Side-chain changes in a minibinder against a Fusarium saccharopine dehydrogenase NADP binding domain-containing protein

The starting design was an 83-residue minibinder that laid its β-strands against the strands and helices of its target, a saccharopine dehydrogenase NADP binding domain-containing protein from Fusarium. All structures and binding effects described here were computed, and none was tested by experiment.

Target sequence: MIDIVLLGATGYTGRLCASYMAQVLPGNVSWAIAGRSESKLQALHKELQLEEPKCTVYALDLASDEAISELVKTSRVIVNTIGPYATTCGTAVIRACAENGTDYVDW

Starting binder sequence: REVKIFRAEDFEDSDSQEFEVPLSGGYTLTLIAEAGRDDDGNRVLTSLFIGVSDNDDPSAFSFADIRFDPNDPNRVIEVEVKN

In silico complex, binder last:
Amino acid sequence: MIDIVLLGATGYTGRLCASYMAQVLPGNVSWAIAGRSESKLQALHKELQLEEPKCTVYALDLASDEAISELVKTSRVIVNTIGPYATTCGTAVIRACAENGTDYVDW
Amino acid sequence: REVKIFRAEDFEDSDSQEFEVPLSGGYTLTLIAEAGRDDDGNRVLTSLFIGVSDNDDPSAFSFADIRFDPNDPNRVIEVEVKN
């Protein structure tokens, strides 16, 4: 179970969120940076020095409802920074959160 | 069961919205997002607050408060951090 999943962490807003979450989260809170590109996520993880076990990298196919459901089931809260709200990806994530009792935030 | 869903499109003009989420270990995550308008009238994120508090000691909290230029989404104009 992961406390916080930061979806879209390699985008501009996502990188800022990841950087400041690393500064404010207590060491016993688990979190992940998530998105489509494992290589970009690993590079970000190294750049921001997000040490294991504190932060995991989670790459997934955002066109797959099954992959989204698996991610959501492992998460207490999804913080989604991938573009605004109305994309097909955003709708699928929100639906999965509602179905699985996972909190969801975008802005 | 009550699931919290917070979406940017639910902002009214100049409103801020606060979202509190329980974490393991007796902590609470607080997210406060504020929206404004750019010069073209589009809704944009103008500030983001990320805070973590200890439920058993409210004076023990850390936060980052980030303010953005509404006309340049890649420009942060101010950040305050407390660890």
């Amino acid at each position: 179970m992961i406390d916080i999943v930061l979806l879209g962490a390699t985008g501009y807003t996502g990188r800022l969120c990841a950087s400041y979450m690393a500064q404010v989260l207590p060491g016993n809170v688990s979190w992940a940076i998530a998105g489509r590109s494992e290589s970009k996520l690993q590079a970000l993880h190294k750049e921001l020095q997000l040490e294991e076990p504190k932060c995991t990298v989670y790459a997934l196919d955002l066109a797959s409802d099954e992959a989204i459901s698996e991610l959501v089931k492992t998460s207490r809260v999804i913080v989604n920074t991938i573009g605004p709200y109305a994309t097909t990806c955003g709708t699928a994530v929100i639906r999965a959160c509602a179905e699985n009792g996972t909190d969801y935030v975008d802005w | 069961r009550e699931v919290k869903i917070f979406r940017a499109e639910d902002f009214e003009d100049s409103d801020s919205q606060e979202f509190e989420v329980p974490l393991s270990g007796g902590y609470t995550l607080t997210l406060i997002a504020e929206a404004g308008r750019d010069d073209d009238g589009n809704r944009v994120l103008t500030s983001l607050f990320i805070g973590v508090s200890d439920n058993d000691d409210p004076s023990a909290f850390s936060f980052a408060d980030i303010r953005f230029d509404p006309n340049d989404p890649n420009r942060v104009i101010e950040v305050e951090v407390k660890n």

The binder's first strand paired with the target's backbone at Y104 and D106. Binder F19, V21, L23 and L29 covered the target's nonpolar I4, V29, V77 and V105, while L31, A33, L45 and L48 gathered around target W107. Later strands lay across the helix carrying target L16, Y20 and V24. Each variant was made from the running best, initially this design, and compared with it. All changes were in the binder.

The first variant combined F19L and V52L, and computed binding went down sharply. In the second strand, leucine kept the phenylalanine's contact with target V105 and also met D103. In the fourth, L52 stayed against target L25 and P26 but lost V24. Both sites remained hydrophobic, which suggested that shape mattered, although neither change was isolated.

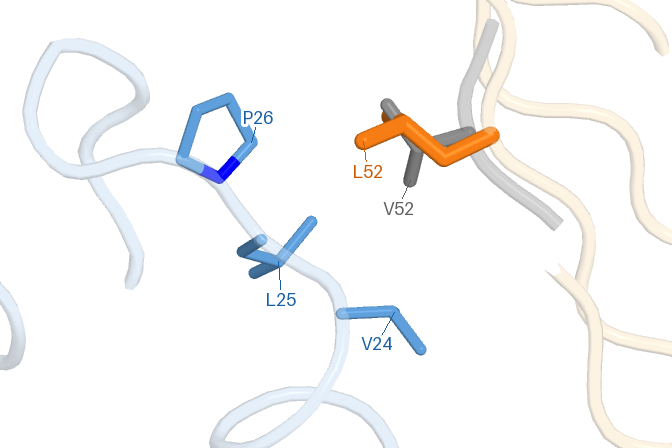
V52L beside target V24, L25 and P26, with the old side chain in gray, the new one in orange and target residues in blue. The close-ups each come from a single predicted structure, whose polar contacts are dashed; some don't hold up in repeat predictions, and the text doesn't count them.

With L23D, predicted binding was reduced. The second-strand leucine had rested against target D3, I4 and V29, whereas aspartate only grazed R76, and neighbouring binder S24 lost its backbone hydrogen bond to D3. A short carboxylate was probably a poor match for two aliphatic residues and another acid.

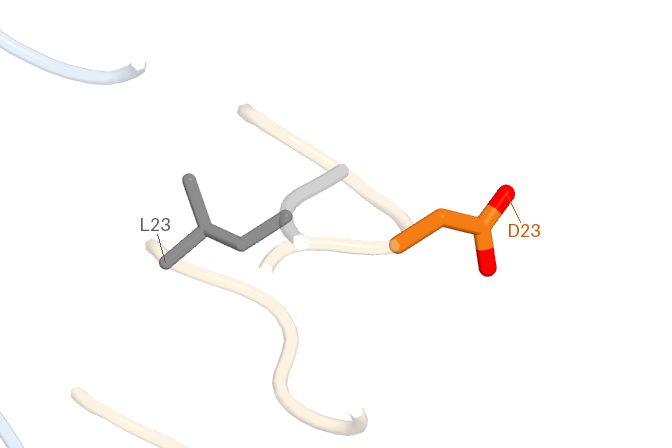
L23D, with the old binder superimposed on the new pose and no target residue near enough to draw.

F68W left predicted binding essentially unchanged. Either aromatic side chain in this fifth-strand position lay against target L16, so the larger ring appeared to fit without adding anything useful. The starting design remained the running best.

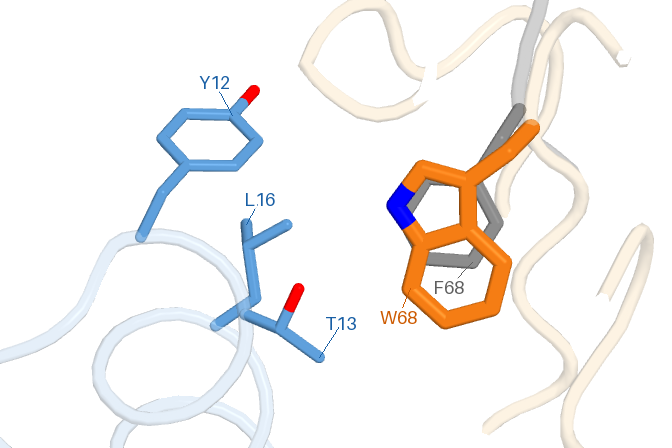
F68W with target Y12, T13 and L16.

The variant carrying S24V and R75M scored far below the running best. The second-strand serine had hydrogen-bonded to target D3 through both backbone and side chain. Valine, lacking a hydroxyl, made neither bond and leaned on R76 instead. Loop position 75 only brushed target Y12 before and after, making the lost bonds the likelier, though unproven, cause.

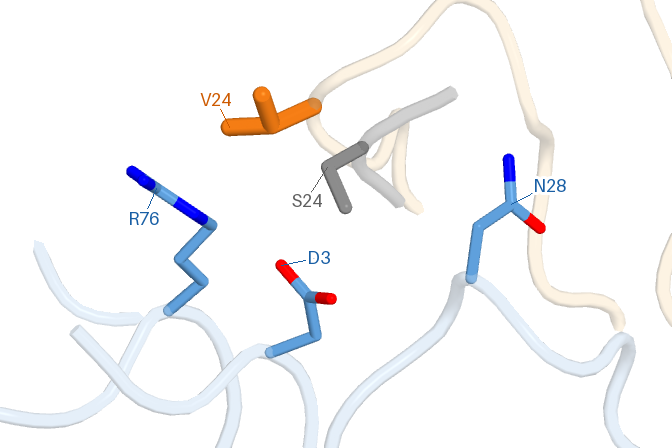
S24V with target D3, N28 and R76.

L31M made no appreciable difference to computed binding. Methionine, flexible and similar in size to leucine, took over the third-strand contacts with target V79 and W107. It was not carried forward.

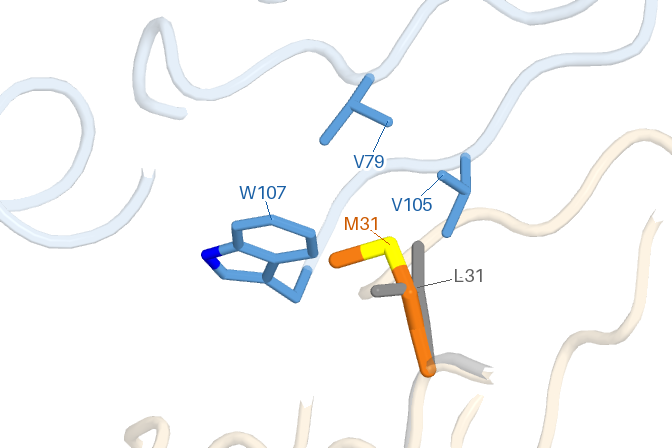
L31M with target V79, V105 and W107.

The I66V variant scored about level with the running best. Although shorter by a carbon, valine still reached target Y20 from the fifth strand, suggesting that this contact did not need the full bulk of isoleucine.

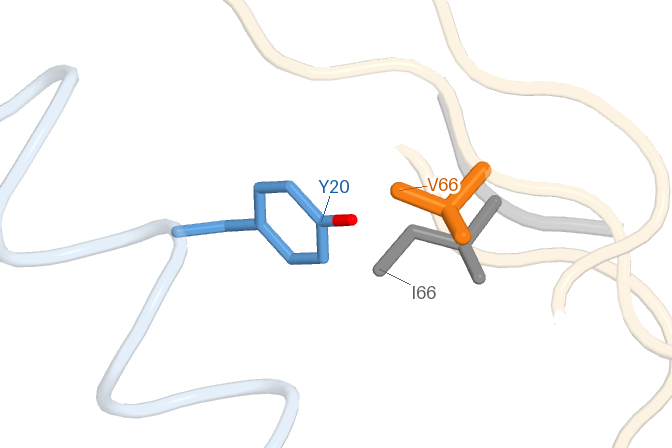
I66V beside target Y20.

Together, E2R and E9I were predicted to make the design bind more weakly. Loop position 2 stayed at the fringe of target D103 despite its reversed charge. E9, also in a loop, had lain against target Y85, while isoleucine only skimmed W107. Binder R7 gained a salt bridge to target D106, but binder V52 lost target V24 and L25. Neither change could be singled out.

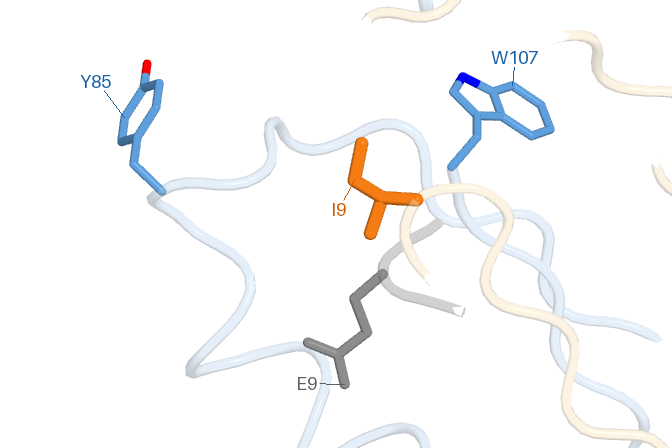
E9I with target Y85 and W107.

Predicted binding was about the same after P22F and I66T. In the second strand, F22 made a backbone hydrogen bond to target R76, which proline had scarcely reached. T66 kept the contact with target Y20 and added a hydrogen bond to it. These bonds may have been offset by contacts lost elsewhere, including that of binder V81 with Y20. The starting design still stood.

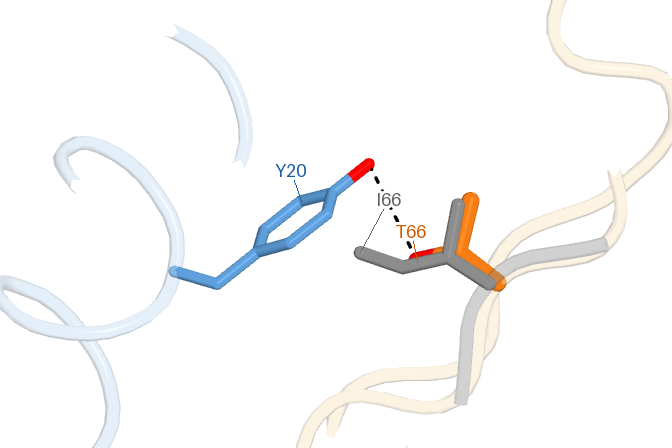
I66T beside target Y20.

With A33I, computed binding went up. The third-strand alanine already touched target W107, and isoleucine offered more nonpolar surface to the same indole ring. Better filling of the space there plausibly explained the gain, even though binder L31 lost its own contact with W107. This variant became the running best.

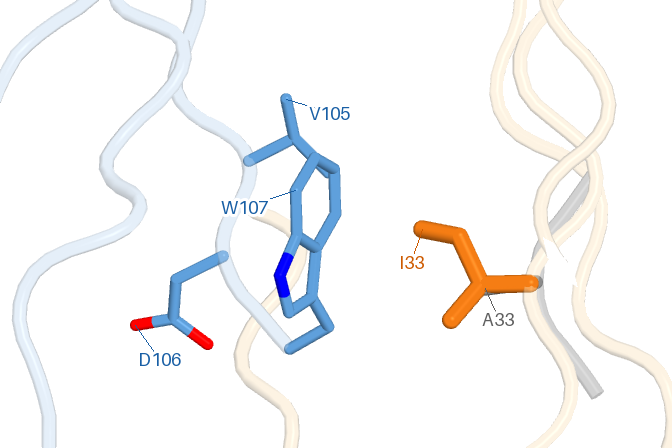
A33I with target V105, D106 and W107.

Adding F6L and T30V gave a design that scored above the running best, and both were kept. L6 preserved the first strand's backbone bonds to target Y104 and D106 and its side-chain contact with V105. Position 30, in the third strand, had no stable target contact in either form. Elsewhere, binder I5 gained target A98 and binder Y27 hydrogen-bonded to target N28. The sheet may have settled more closely, but the credit could not be divided.

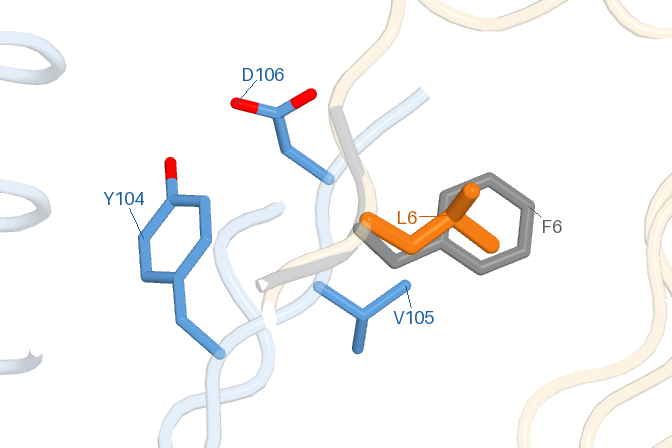
F6L with target Y104, V105 and D106.

The pair F19D and L45F brought computed binding down. F19 by then covered target V77, Y104 and V105. Aspartate gave up that patch and placed its negative charge near target D103, a likely source of repulsion. In the fourth strand, F45 met target W107 as leucine had, and its share of the loss was unknown.

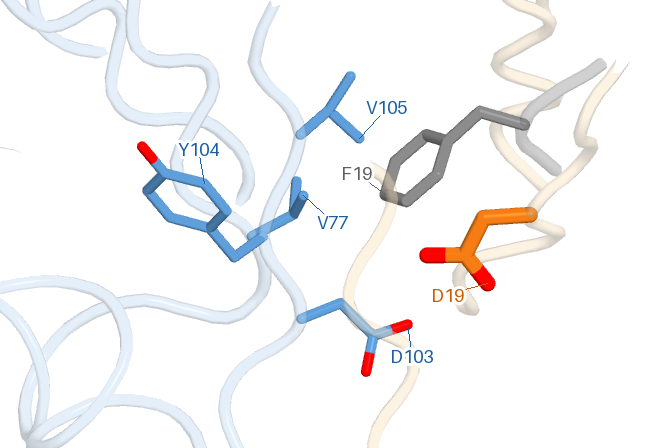
F19D with target V77, D103, Y104 and V105.

The F63V variant was predicted to bind more weakly. This fifth-strand position made only marginal contact with target V24 in either form, so its direct contacts did not explain the result. Binder L31 and I50 lost target V79 and C17, respectively, hinting that the ring had helped to hold the binder's shape.

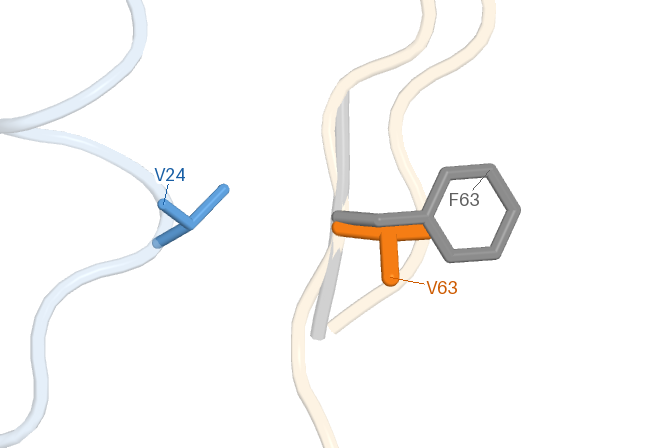
F63V near target V24.

Predicted binding improved with A35L and N74K. The third-strand alanine had made no lasting target contact, but leucine reached W107 and extended the nonpolar cluster around it. In its loop, K74 retained the asparagine's contact and backbone hydrogen bond with target Y12. The new contact made A35L the more obvious explanation, although it was never tried alone. Both changes entered the running best.

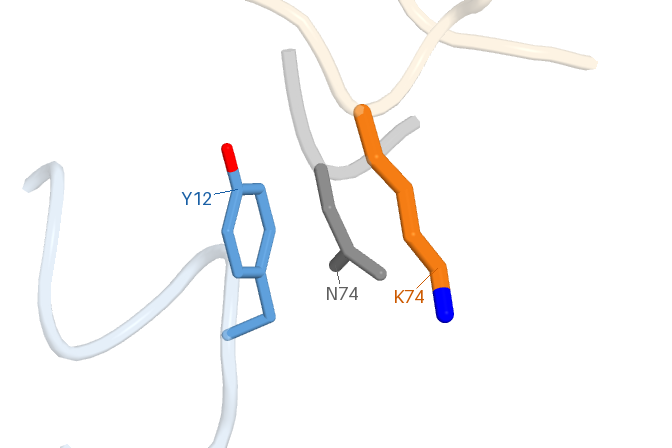
N74K beside target Y12.

E2M with F19Y scored well below the new running best. Position 2 again hardly engaged target D103. Y19 kept target V77 and V105 and hydrogen-bonded to D103, but lost Y104, while binder F11 lost target W107. The hydroxyl may have drawn the ring out of a better position. Leucine, aspartate and tyrosine at 19 had thus all accompanied losses, though always alongside a second change.

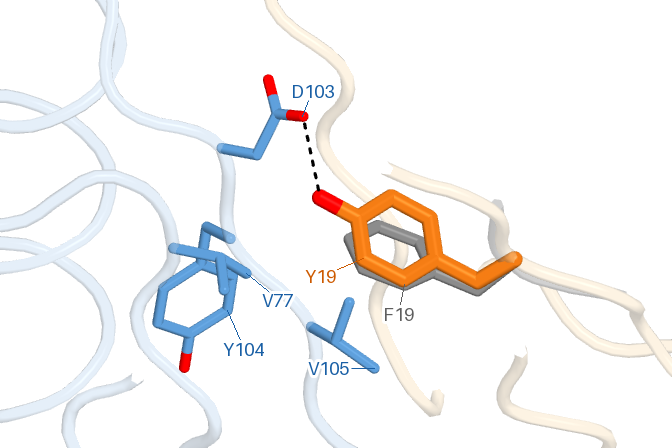
F19Y with target V77, D103, Y104 and V105.

After F63Y, computed binding held roughly steady, and the change was not kept. Tyrosine stayed on the margin of target V24, and no other contacts shifted. Set beside the valine result, this suggested that position 63 needed a large or aromatic side chain and could tolerate a hydroxyl.

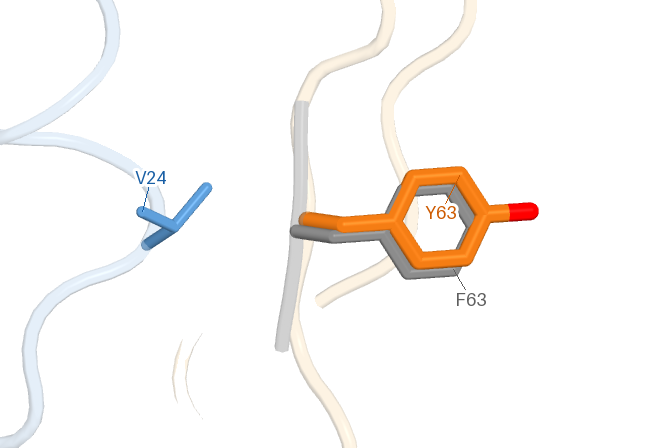
F63Y near target V24.

L29E greatly reduced predicted binding. Glutamate still reached target I4 from the third strand, but it brought a charge into nonpolar surroundings, where shedding water was probably costly. Binder V3 and I5 also lost contacts, with target T102 and D103 and with A98, respectively.

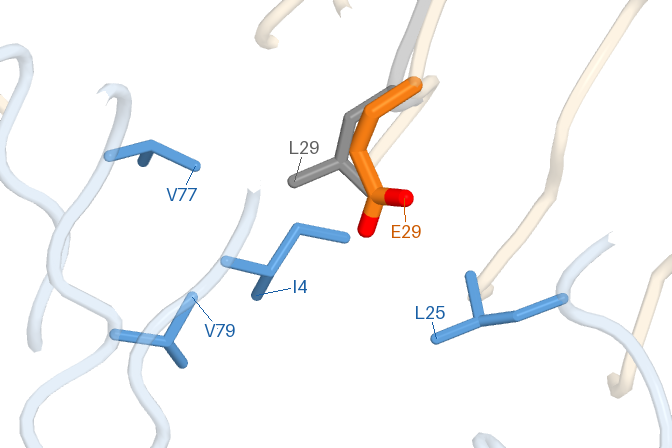
L29E with target I4, L25, V77 and V79.

The L45S variant was predicted to bind far more weakly. Leucine had lain against target W107, whereas the small, polar serine made no consistent target contact, presumably leaving a gap beside the indole. The salt bridge from binder R7 to target D106 appeared again but did not make up the loss.

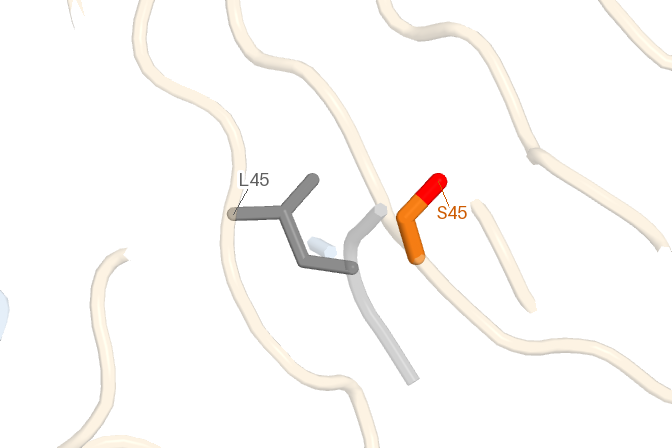
L45S, with the old binder overlaid on the new pose and no target residue within drawing distance.

K4L combined with L29M scored below the running best. L4 kept the first strand's backbone bonds to target D103 and Y104 and added a contact with D103, while M29 touched target V77 as well as I4. These added contacts did not account for the decline. Removing a positive charge near D103, or replacing leucine with a more flexible chain, might have been responsible.

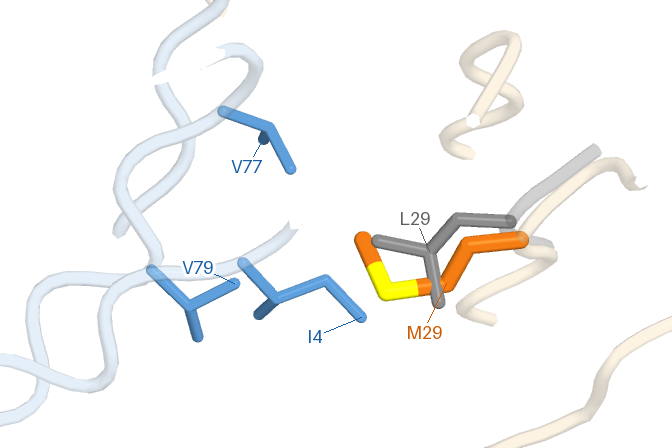
L29M with target I4, V77 and V79.

The best design overall was therefore the one completed by A35L and N74K, which also carried F6L, T30V and A33I. Its predicted binding was greatly improved over the start, and its interface was modelled with confidence.

Final binder sequence: REVKILRAEDFEDSDSQEFEVPLSGGYTLVLIIELGRDDDGNRVLTSLFIGVSDNDDPSAFSFADIRFDPNDPKRVIEVEVKN

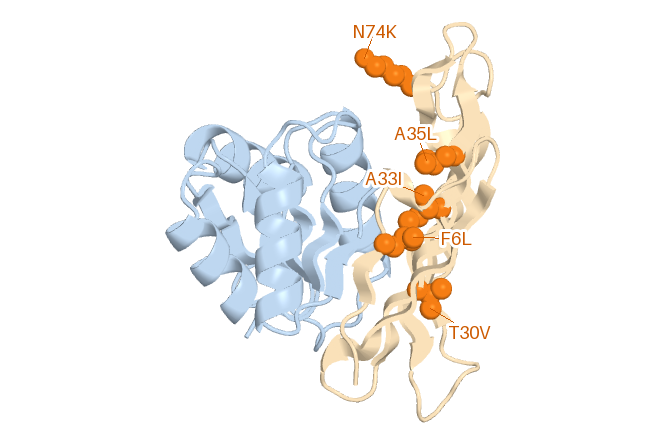
The final complex, with the target in pale blue, the binder in pale orange and side chains differing from the start as orange spheres.

Taken together, the predictions favored a binder that paired its first strand with target Y104 and D106 and surrounded target W107 with sizeable aliphatic side chains. Isoleucine at binder position 33 and leucine at 45 had the clearest support, with leucines at 35 and 48 completing the cluster. The target's I4, V29, V77 and V105 were best matched by leucines at 23 and 29 and, on less direct evidence, phenylalanine at 19. Serine at 24 suited target D3 as a hydrogen-bond partner. Along target L16 and Y20, positions 66 and 68 were more forgiving, accepting isoleucine, valine or threonine at the former and phenylalanine or tryptophan at the latter.

The predictions disfavored acidic residues against the nonpolar patches, a small polar residue at 45 and loss of the ring at 63. Extra hydrogen bonds or salt bridges did not by themselves raise computed binding, and well-fitted nonpolar contact was the more promising choice for this target.